# Editing a nanobody against a YafQ family toxin

How does a binder grip a surface that mixes acidic side chains, exposed backbone and small greasy patches? Polar groups need partners to replace the water they shed, while nonpolar ones need a close fit. That is the problem posed by this site on a Pseudomonas YafQ family toxin, part of a type II toxin-antitoxin system.

Target sequence: MAKKPPKQAQNESPDPKRAALPRRVDYTAEFGKSWERHNRAGRSDMKAMREVMTMIWMGQPLPPSYRDHELRGEWEGTRECHVGGDFLLIYQATEREVVFVDLGTHSELFR

Starting nanobody: QVQLQESGGGSVQAGGSLKLSCAASGRSPIINYMGWFRQAPGQDREFVATITYSGSTEYADSVKGRFTISRDNAKNTGYLQMNSLKPEDTAVYYCAAGYGRRTTDEDLYDYWGQGTQVTVSS

Computed backbone of the complex, before any changes:
Amino acid sequence: MAKKPPKQAQNESPDPKRAALPRRVDYTAEFGKSWERHNRAGRSDMKAMREVMTMIWMGQPLPPSYRDHELRGEWEGTRECHVGGDFLLIYQATEREVVFVDLGTHSELFR
Amino acid sequence: QVQLQESGGGSVQAGGSLKLSCAASGRSPIINYMGWFRQAPGQDREFVATITYSGSTEYADSVKGRFTISRDNAKNTGYLQMNSLKPEDTAVYYCAAGYGRRTTDEDLYDYWGQGTQVTVSS
């Protein structure tokens, strides 16, 4: 079964010469199920998904091509970005934390 | 991470009322949905009620008309008003929370409280 990307260590010693620590990462149960489904089906670019997730987890701004934006209503507090084609990533982020909420196609996420 | 703390449980006679609270804390962003589940001795945990950030609700058939779920988004707190309580409502009540699309499936709630006992005597 495909697994979520690894979390970063949370207890690294503070050292003023080290790079800033990445965000603490968490994943929903639904994210894990969607990851497994898309990874097993083999039709979605999971490498690109891992790359976008790494940028988000490291606190790097996403290039404009990802069309990163807020969602509203029932999805209040989440953001959506376009990994490629009809392949989307849904997440919440603060300065210190990210929760990967779900991934999939528009029809899977917003039916 | 989200930490959930239930309160308001206790003992009451049949026909009485109780209001449970679920306070969410931590550095997590907005919780998209909150729910209540319960487990009586010797039984599987069962869904009771759920509410979205915008206030849309769903209830188990066994509690419709007697229980009301609500939330205060500013306080990050959910509530379960339980009226017309029956002995069969006796259980440990668990608050749960999640992100994304609301569900009644307990396996998809990622954060759970420790539970609060509700006991309804005849």
């Amino acid at each position: 079964m495909a697994k979520k990307p690894p979390k970063q260590a949370q207890n690294e010693s503070p050292d003023p010469k080290r790079a800033a620590l990445p965000r603490r990462v968490d994943y929903t149960a639904e994210f894990g199920k969607s990851w497994e489904r898309h990874n097993r089906a083999g039709r979605s670019d999971m490498k690109a998904m891992r790359e976008v997730m790494t940028m988000i987890w490291m606190g790097q701004p996403l290039p404009p091509s990802y069309r990163d934006h807020e969602l509203r209503g029932e999805w209040e507090g989440t953001r959506e970005c376009h990994v490629g084609g009809d392949f989307l990533l849904i997440y919440q982020a603060t300065e210190r934390e990210v929760v990967f909420v779900d991934l999939g196609t528009h029809s899977e996420l917003f039916r | 991470q989200v930490q959930l703390q239930e309160s308001g449980g206790g003992s009451v006679q049949a026909g009485g009322s109780l209001k449970l609270s679920c306070a969410a804390s931590g550095r997590s962003p907005i919780i998209n949905y909150m729910g209540w589940f319960r487990q009586a001795p010797g039984q599987d945990r069962e869904f009771v009620a759920t509410i979205t950030y915008s206030g849309s609700t769903e209830y188990a058939d066994s509690v419709k008309g007697r229980f009301t779920i609500s939330r205060d988004n500013a306080k990050n707190t959910g509530y379960l008003q339980m009226n017309s309580l029956k002995p069969e409502d006796t259980a440990v009540y668990y608050c749960a929370a999640g992100y994304g699309r609301r569900t009644t499936d307990e396996d998809l709630y990622d954060y759970w409280g420790q539970g609060t006992q509700v006991t309804v005597s005849s």

Nothing here is measured: a model predicts every structure and every effect on binding. Residues are numbered sequentially along each chain, without an antibody numbering scheme. Each design edits the working design, the best nanobody so far, and is compared with it.

## Ser54→Asp and Asp110→Asn

The binder's Ser54, in CDR2, hydrogen-bonds to the target's Glu74. Asp110, in CDR3, rests on the target's Thr28 and bonds to its Ala29 backbone. Is predicted binding worse or better with both edits?

Neither; it is about the same, and the working design stays. Asp54 bonds to the Glu74 backbone but brings like charges together, while Asn110 keeps the Thr28 contact and loses its hydrogen bond. Gains and losses may cancel.

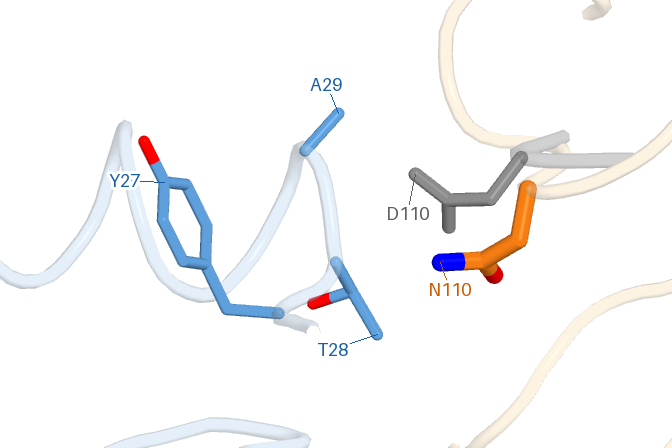
Asp110→Asn beside the target's Tyr27, Thr28 and Ala29, with the old side chain gray, the new one orange and target residues blue. In every panel, a dashed line is a polar contact in that particular model; the text counts only contacts that most of the models share.

## Asp110→Ser

How does shortening Asp110, against the target's Thr28 and Ala29, alter the modelled interaction?

It is greatly diminished, and the model finds no reliable pose. Since the Asn110 design copes without the charge or the hydrogen bond, serine may simply be too small.

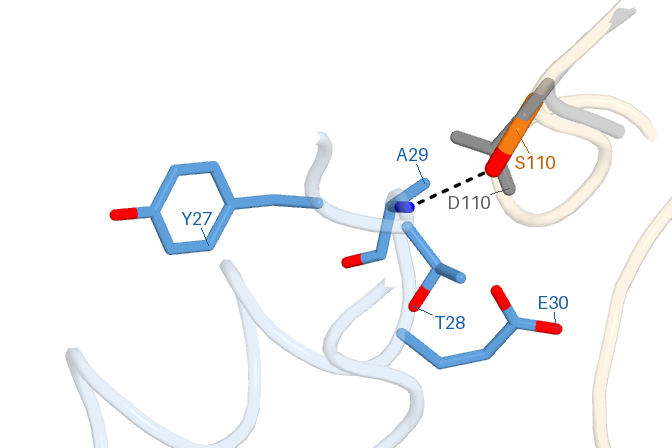
Asp110→Ser near the target's Tyr27, Thr28, Ala29 and Glu30.

## Thr52→His and Tyr53→Phe

In CDR2, Thr52 touches and hydrogen-bonds to the target's Glu74, while Tyr53 lies against its Glu76. Do these edits impair predicted binding?

Yes, severely, leaving the binder's placement uncertain. Histidine may crowd Glu74, or the lost tyrosine hydroxyl may matter; the pair cannot separate these possibilities.

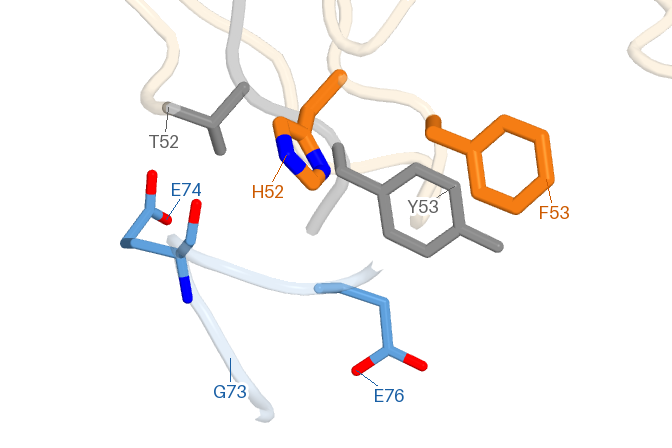
Thr52→His and Tyr53→Phe with the target's Gly73, Glu74 and Glu76.

## Asn32→Ser and Tyr99→Phe

CDR1's Asn32 bonds to the target's Glu76 backbone, and CDR3's Tyr99 covers the target's Thr28, Gln92, Val99 and Val101. Is complex formation predicted to be favored or disfavored by these edits?

Strongly disfavored. Phe99 keeps tyrosine's contacts, but Ser32 loses the backbone bond and only grazes the target's Thr78 and Gln92. Serine's shorter reach is a plausible cause, though neither edit is tested alone.

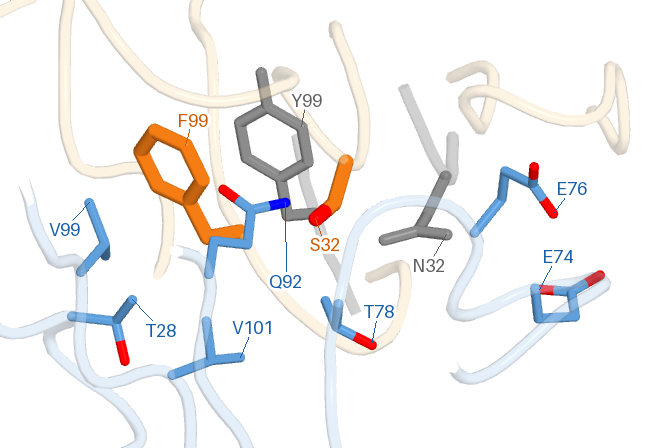
Tyr99→Phe and Asn32→Ser among the target's Thr28, Glu74, Glu76, Thr78, Gln92, Val99 and Val101.

## Ser54→Tyr

Would trading Ser54, with its bond to the target's Glu74, for tyrosine improve our predicted hit?

No, it is a setback. Tyr54 contacts the target's Gly73 and bonds to Glu76 instead. The ring may be too long to serve Glu74, and its new partner apparently does not compensate.

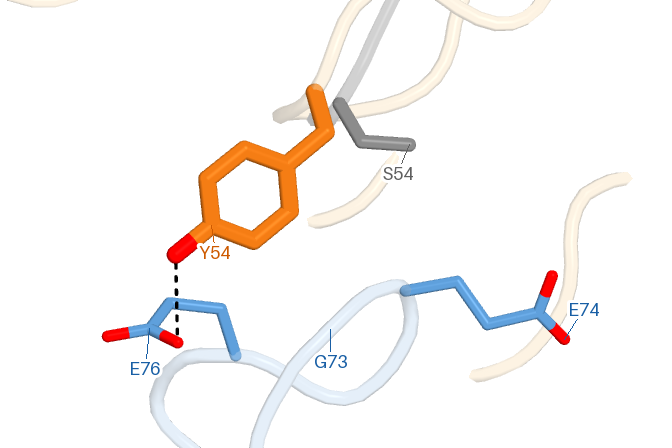
Ser54→Tyr beside the target's Gly73, Glu74 and Glu76.

## Ser28→Thr and Leu108→Asp

CDR1's Ser28 only brushes the target's Glu97, while CDR3's Leu108 leans on the target's helix at Ala29, Glu30 and Lys33. With both edits, would we expect a poorer binder?

Yes, a much poorer one, with no dependable pose. Aspartate removes nonpolar surface and could repel Glu30, making it the likelier, though unproven, cause.

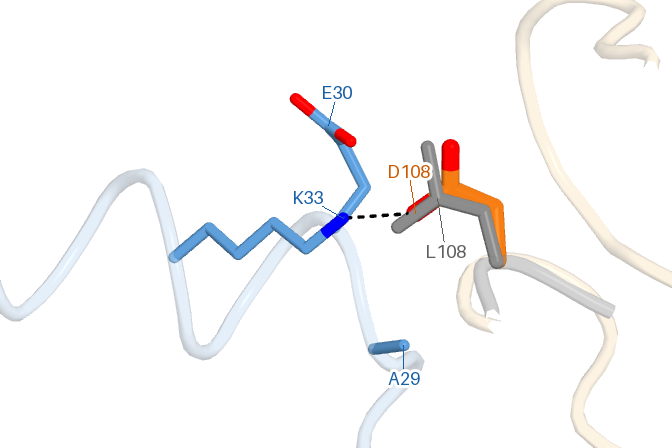
Leu108→Asp by the target's Ala29, Glu30 and Lys33.

## Thr52→Ser

This edit removes a methyl group from Thr52, which presses on and bonds to the target's Glu74. Is predicted binding worse or better?

Better, and Ser52 joins the working design. The Glu74 hydrogen bond survives, although the packing goes, as does a bond elsewhere between the binder's Tyr111 and the target's Asp26. These contacts do not explain the gain; perhaps a smaller residue lets the loop settle.

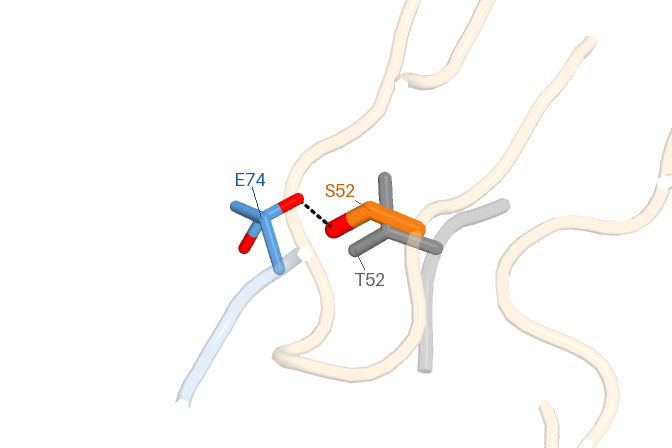
Thr52→Ser next to the target's Glu74.

## Ser28→Ile and Pro29→Leu

In the working design's CDR1, Ser28 skims the target's Thr94, and Pro29 sits on its Gln92 and Thr94. How do these edits alter the modelled interaction?

It is enhanced, and both are carried forward. Ile28 makes no lasting target contact, but Leu29 extends onto the target's Ala93 and Val99, and the binder's Asn32 gains a bond to Gln92. Fuller coverage of these strands probably helps, though Ile28 could contribute indirectly.

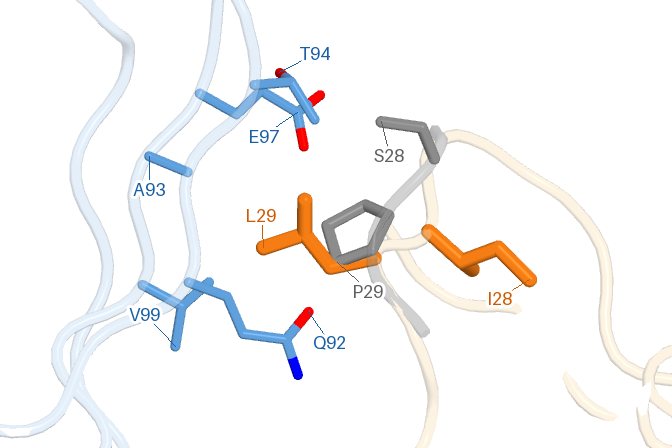
Pro29→Leu and Ser28→Ile with the target's Gln92, Ala93, Thr94, Glu97 and Val99.

## Leu29→Arg and Tyr53→His

Leu29 spans the target's Gln92, Ala93, Thr94 and Val99, while Tyr53 meets its Glu76. Do these replacements impair predicted binding?

Yes, badly. His53 still touches Glu76, but Arg29 gives up Ala93 and Val99. A charged side chain probably suits that nonpolar patch poorly, although histidine may share the blame.

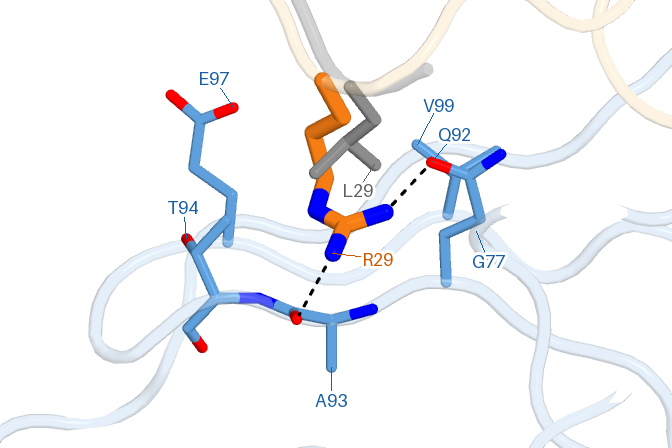
Leu29→Arg near the target's Gly77, Gln92, Ala93, Thr94, Glu97 and Val99.

## Asn32→Asp and Leu108→Tyr

Asn32 now bonds to the target's Gln92 and to the backbone of Glu74 and Glu76. Leu108 rests on the target's helix around Glu30. Does the model favor or disfavor complex formation with these edits?

It strongly disfavors it and settles on no clear pose. Aspartate lacks asparagine's hydrogen-bond donor and brings negative charge to an acidic loop, while tyrosine may be too bulky for the helix. Either could be responsible.

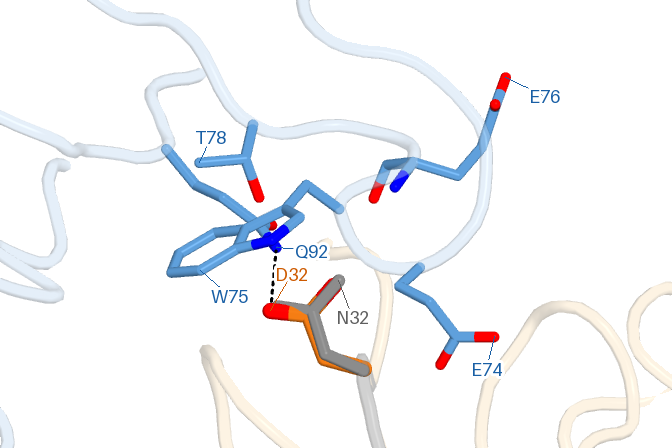
Asn32→Asp among the target's Glu74, Trp75, Glu76, Thr78 and Gln92.

## Arg101→Tyr and Asp110→Tyr

CDR3's Arg101 lies against the target's Trp75 and, despite their like charges, Arg111, while bonding to the backbone of the target's Glu108 and Leu109. Asp110 contacts the target's Thr28 and Ala29. Would two tyrosines improve our predicted hit?

No, they are a major setback, with no trustworthy pose. Tyrosine cannot reproduce arginine's spread of hydrogen-bond donors, and it may crowd position 110; their shares of the loss are unknown.

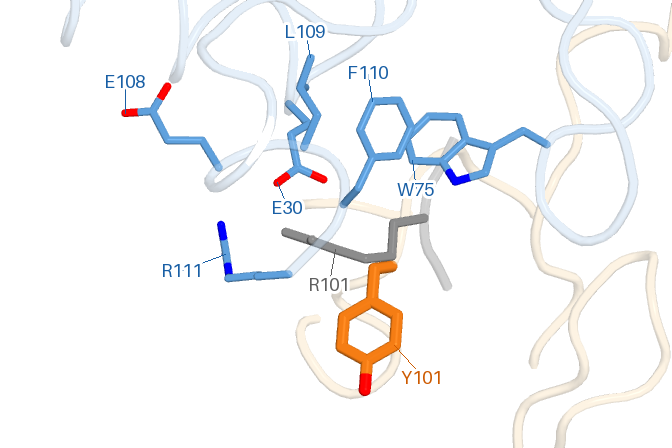
Arg101→Tyr, laid onto the earlier design's pose, with the target's Glu30, Trp75, Glu108, Leu109, Phe110 and Arg111.

## Ser54→Thr and Arg101→Asn

Ser54 bonds to the target's Glu74, and Arg101 reaches past the target's Trp75 to the backbone beyond. Suppose both are replaced: is a poorer binder expected?

Yes, a far poorer one. Thr54 preserves the Glu74 bond, whereas Asn101 loses the backbone bonds and hardly reaches Trp75 or Leu109. That points toward arginine's length and donors, without isolating them.

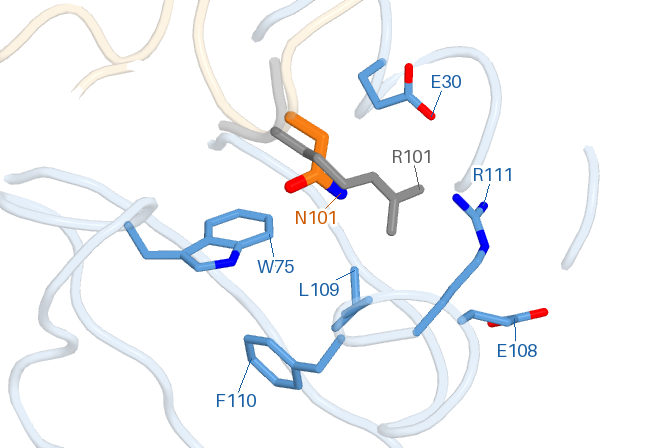
Arg101→Asn near the target's Glu30, Trp75, Glu108, Leu109, Phe110 and Arg111.

## Ile30→Thr and Ser52→Arg

CDR1's Ile30 nestles against the target's Glu76 and Gly77, with its backbone bonded to Gln92. Ser52 bonds to the target's Glu74. Is predicted binding worse or better after these edits?

Much worse. Thr30 keeps the same contacts, Arg52 forms a salt bridge with Glu74, and the binder's Arg27 picks up the target's Arg24. However, Ser54 loses its Glu74 bond. Arginine's bulk may disrupt that arrangement, or position 30 may need to stay nonpolar.

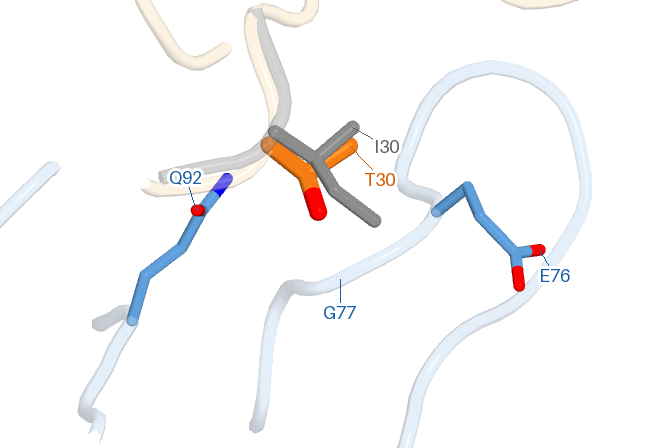
Ile30→Thr beside the target's Glu76, Gly77 and Gln92.

## Ser54→Tyr and Gly100→Lys

Ser54 partners the target's Glu74, while CDR3's Gly100 lightly touches the target's Glu74, Trp75 and Val101. How does enlarging both alter the modelled interaction?

It is sharply diminished, and no convincing pose emerges. Tyr54 alone costs less in an earlier design, which suggests that lysine adds harm, perhaps by intruding where only glycine fits.

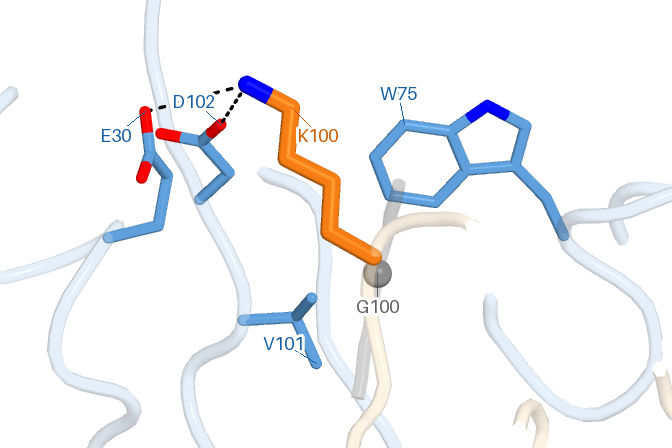
Gly100→Lys with the target's Glu30, Trp75, Val101 and Asp102.

## Leu29→Val and Ser56→Asn

Leu29 covers the target's strands from Gln92 across to Val99, and CDR2's Ser56 just grazes the target's Glu74. Is predicted binding impaired by these edits?

Yes, it is. Asn56 remains peripheral, but Val29 holds no consistent contact, and the binder's Asn32 loses its Gln92 bond. Valine is probably too short, so being nonpolar seems insufficient here.

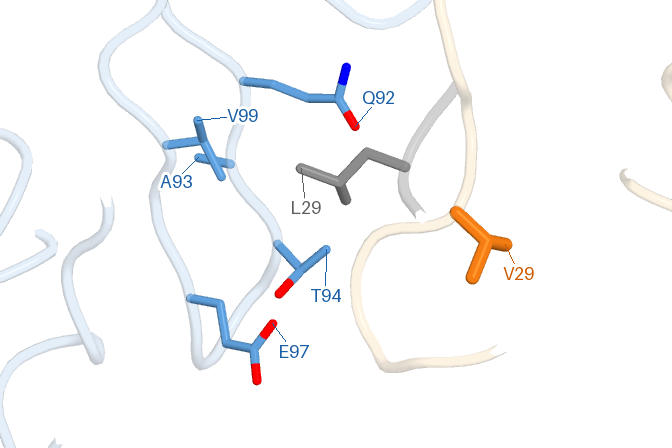
Leu29→Val by the target's Gln92, Ala93, Thr94, Glu97 and Val99.

## Leu29→Phe and Ile30→Val

Leu29 occupies the target's Gln92, Ala93, Thr94 and Val99 patch, beside Ile30 on the target's Glu76 and Gly77. Do these edits favor or disfavor the predicted complex?

They favor it, and both enter the working design. Phe29 retains leucine's contacts and adds the target's Glu97 and Val98, while Val30 keeps isoleucine's contacts and backbone bond. The broader ring is the likely benefit, though the edits are only tested together.

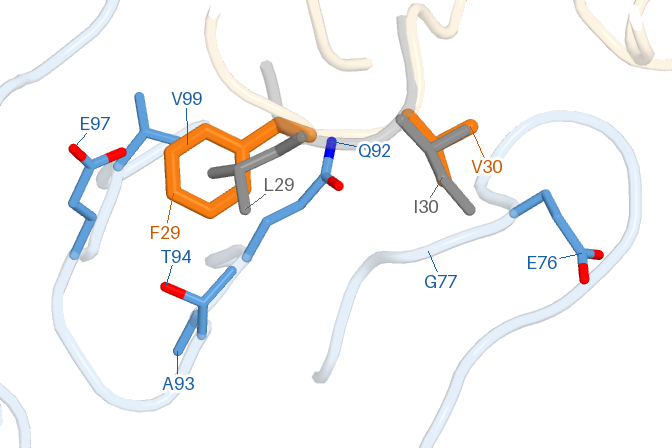
Leu29→Phe and Ile30→Val with the target's Glu76, Gly77, Gln92, Ala93, Thr94, Glu97 and Val99.

## Ser28→Ile, Pro29→Phe, Ile30→Val and Thr52→Ser together

This combination is the best design overall. It is predicted to bind far better than the starting nanobody, with a confidently modelled interface.

Final nanobody: QVQLQESGGGSVQAGGSLKLSCAASGRIFVINYMGWFRQAPGQDREFVATISYSGSTEYADSVKGRFTISRDNAKNTGYLQMNSLKPEDTAVYYCAAGYGRRTTDEDLYDYWGQGTQVTVSS

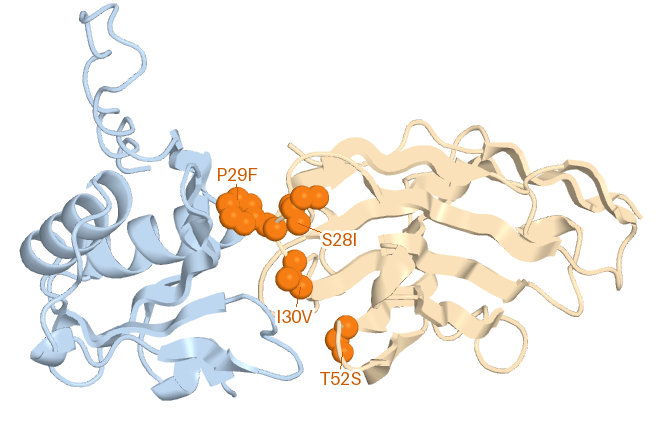
The whole final complex, with the target pale blue, the binder pale orange and side chains that differ from the start as orange spheres.

## What this target wants

In CDR1, the predictions favor a large nonpolar side chain at binder position 29, spread over the target's strands around Ala93 and Val99. Beside it, they favor valine or isoleucine at 30, and asparagine at 32 to bond with the target's loop backbone and Gln92.

In CDR2, they favor small hydroxyl-bearing residues at 52 and 54, both serving the target's Glu74, with Tyr53 against its Glu76.

In CDR3, they favor retaining an aromatic at 99 over the target's valines, glycine at 100, arginine at 101 for the target's Trp75 and nearby backbone, leucine at 108 against the helix, and an aspartate-sized residue at 110. Much of this evidence comes from paired edits, so individual preferences remain tentative.

The predictions argue against short or charged residues at 29, bulk at 52, 54 or 100, added negative charge at 32 or 108, and shortening 32, 101 or 110. Even on this acidic surface, a new salt bridge does not guarantee better predicted binding.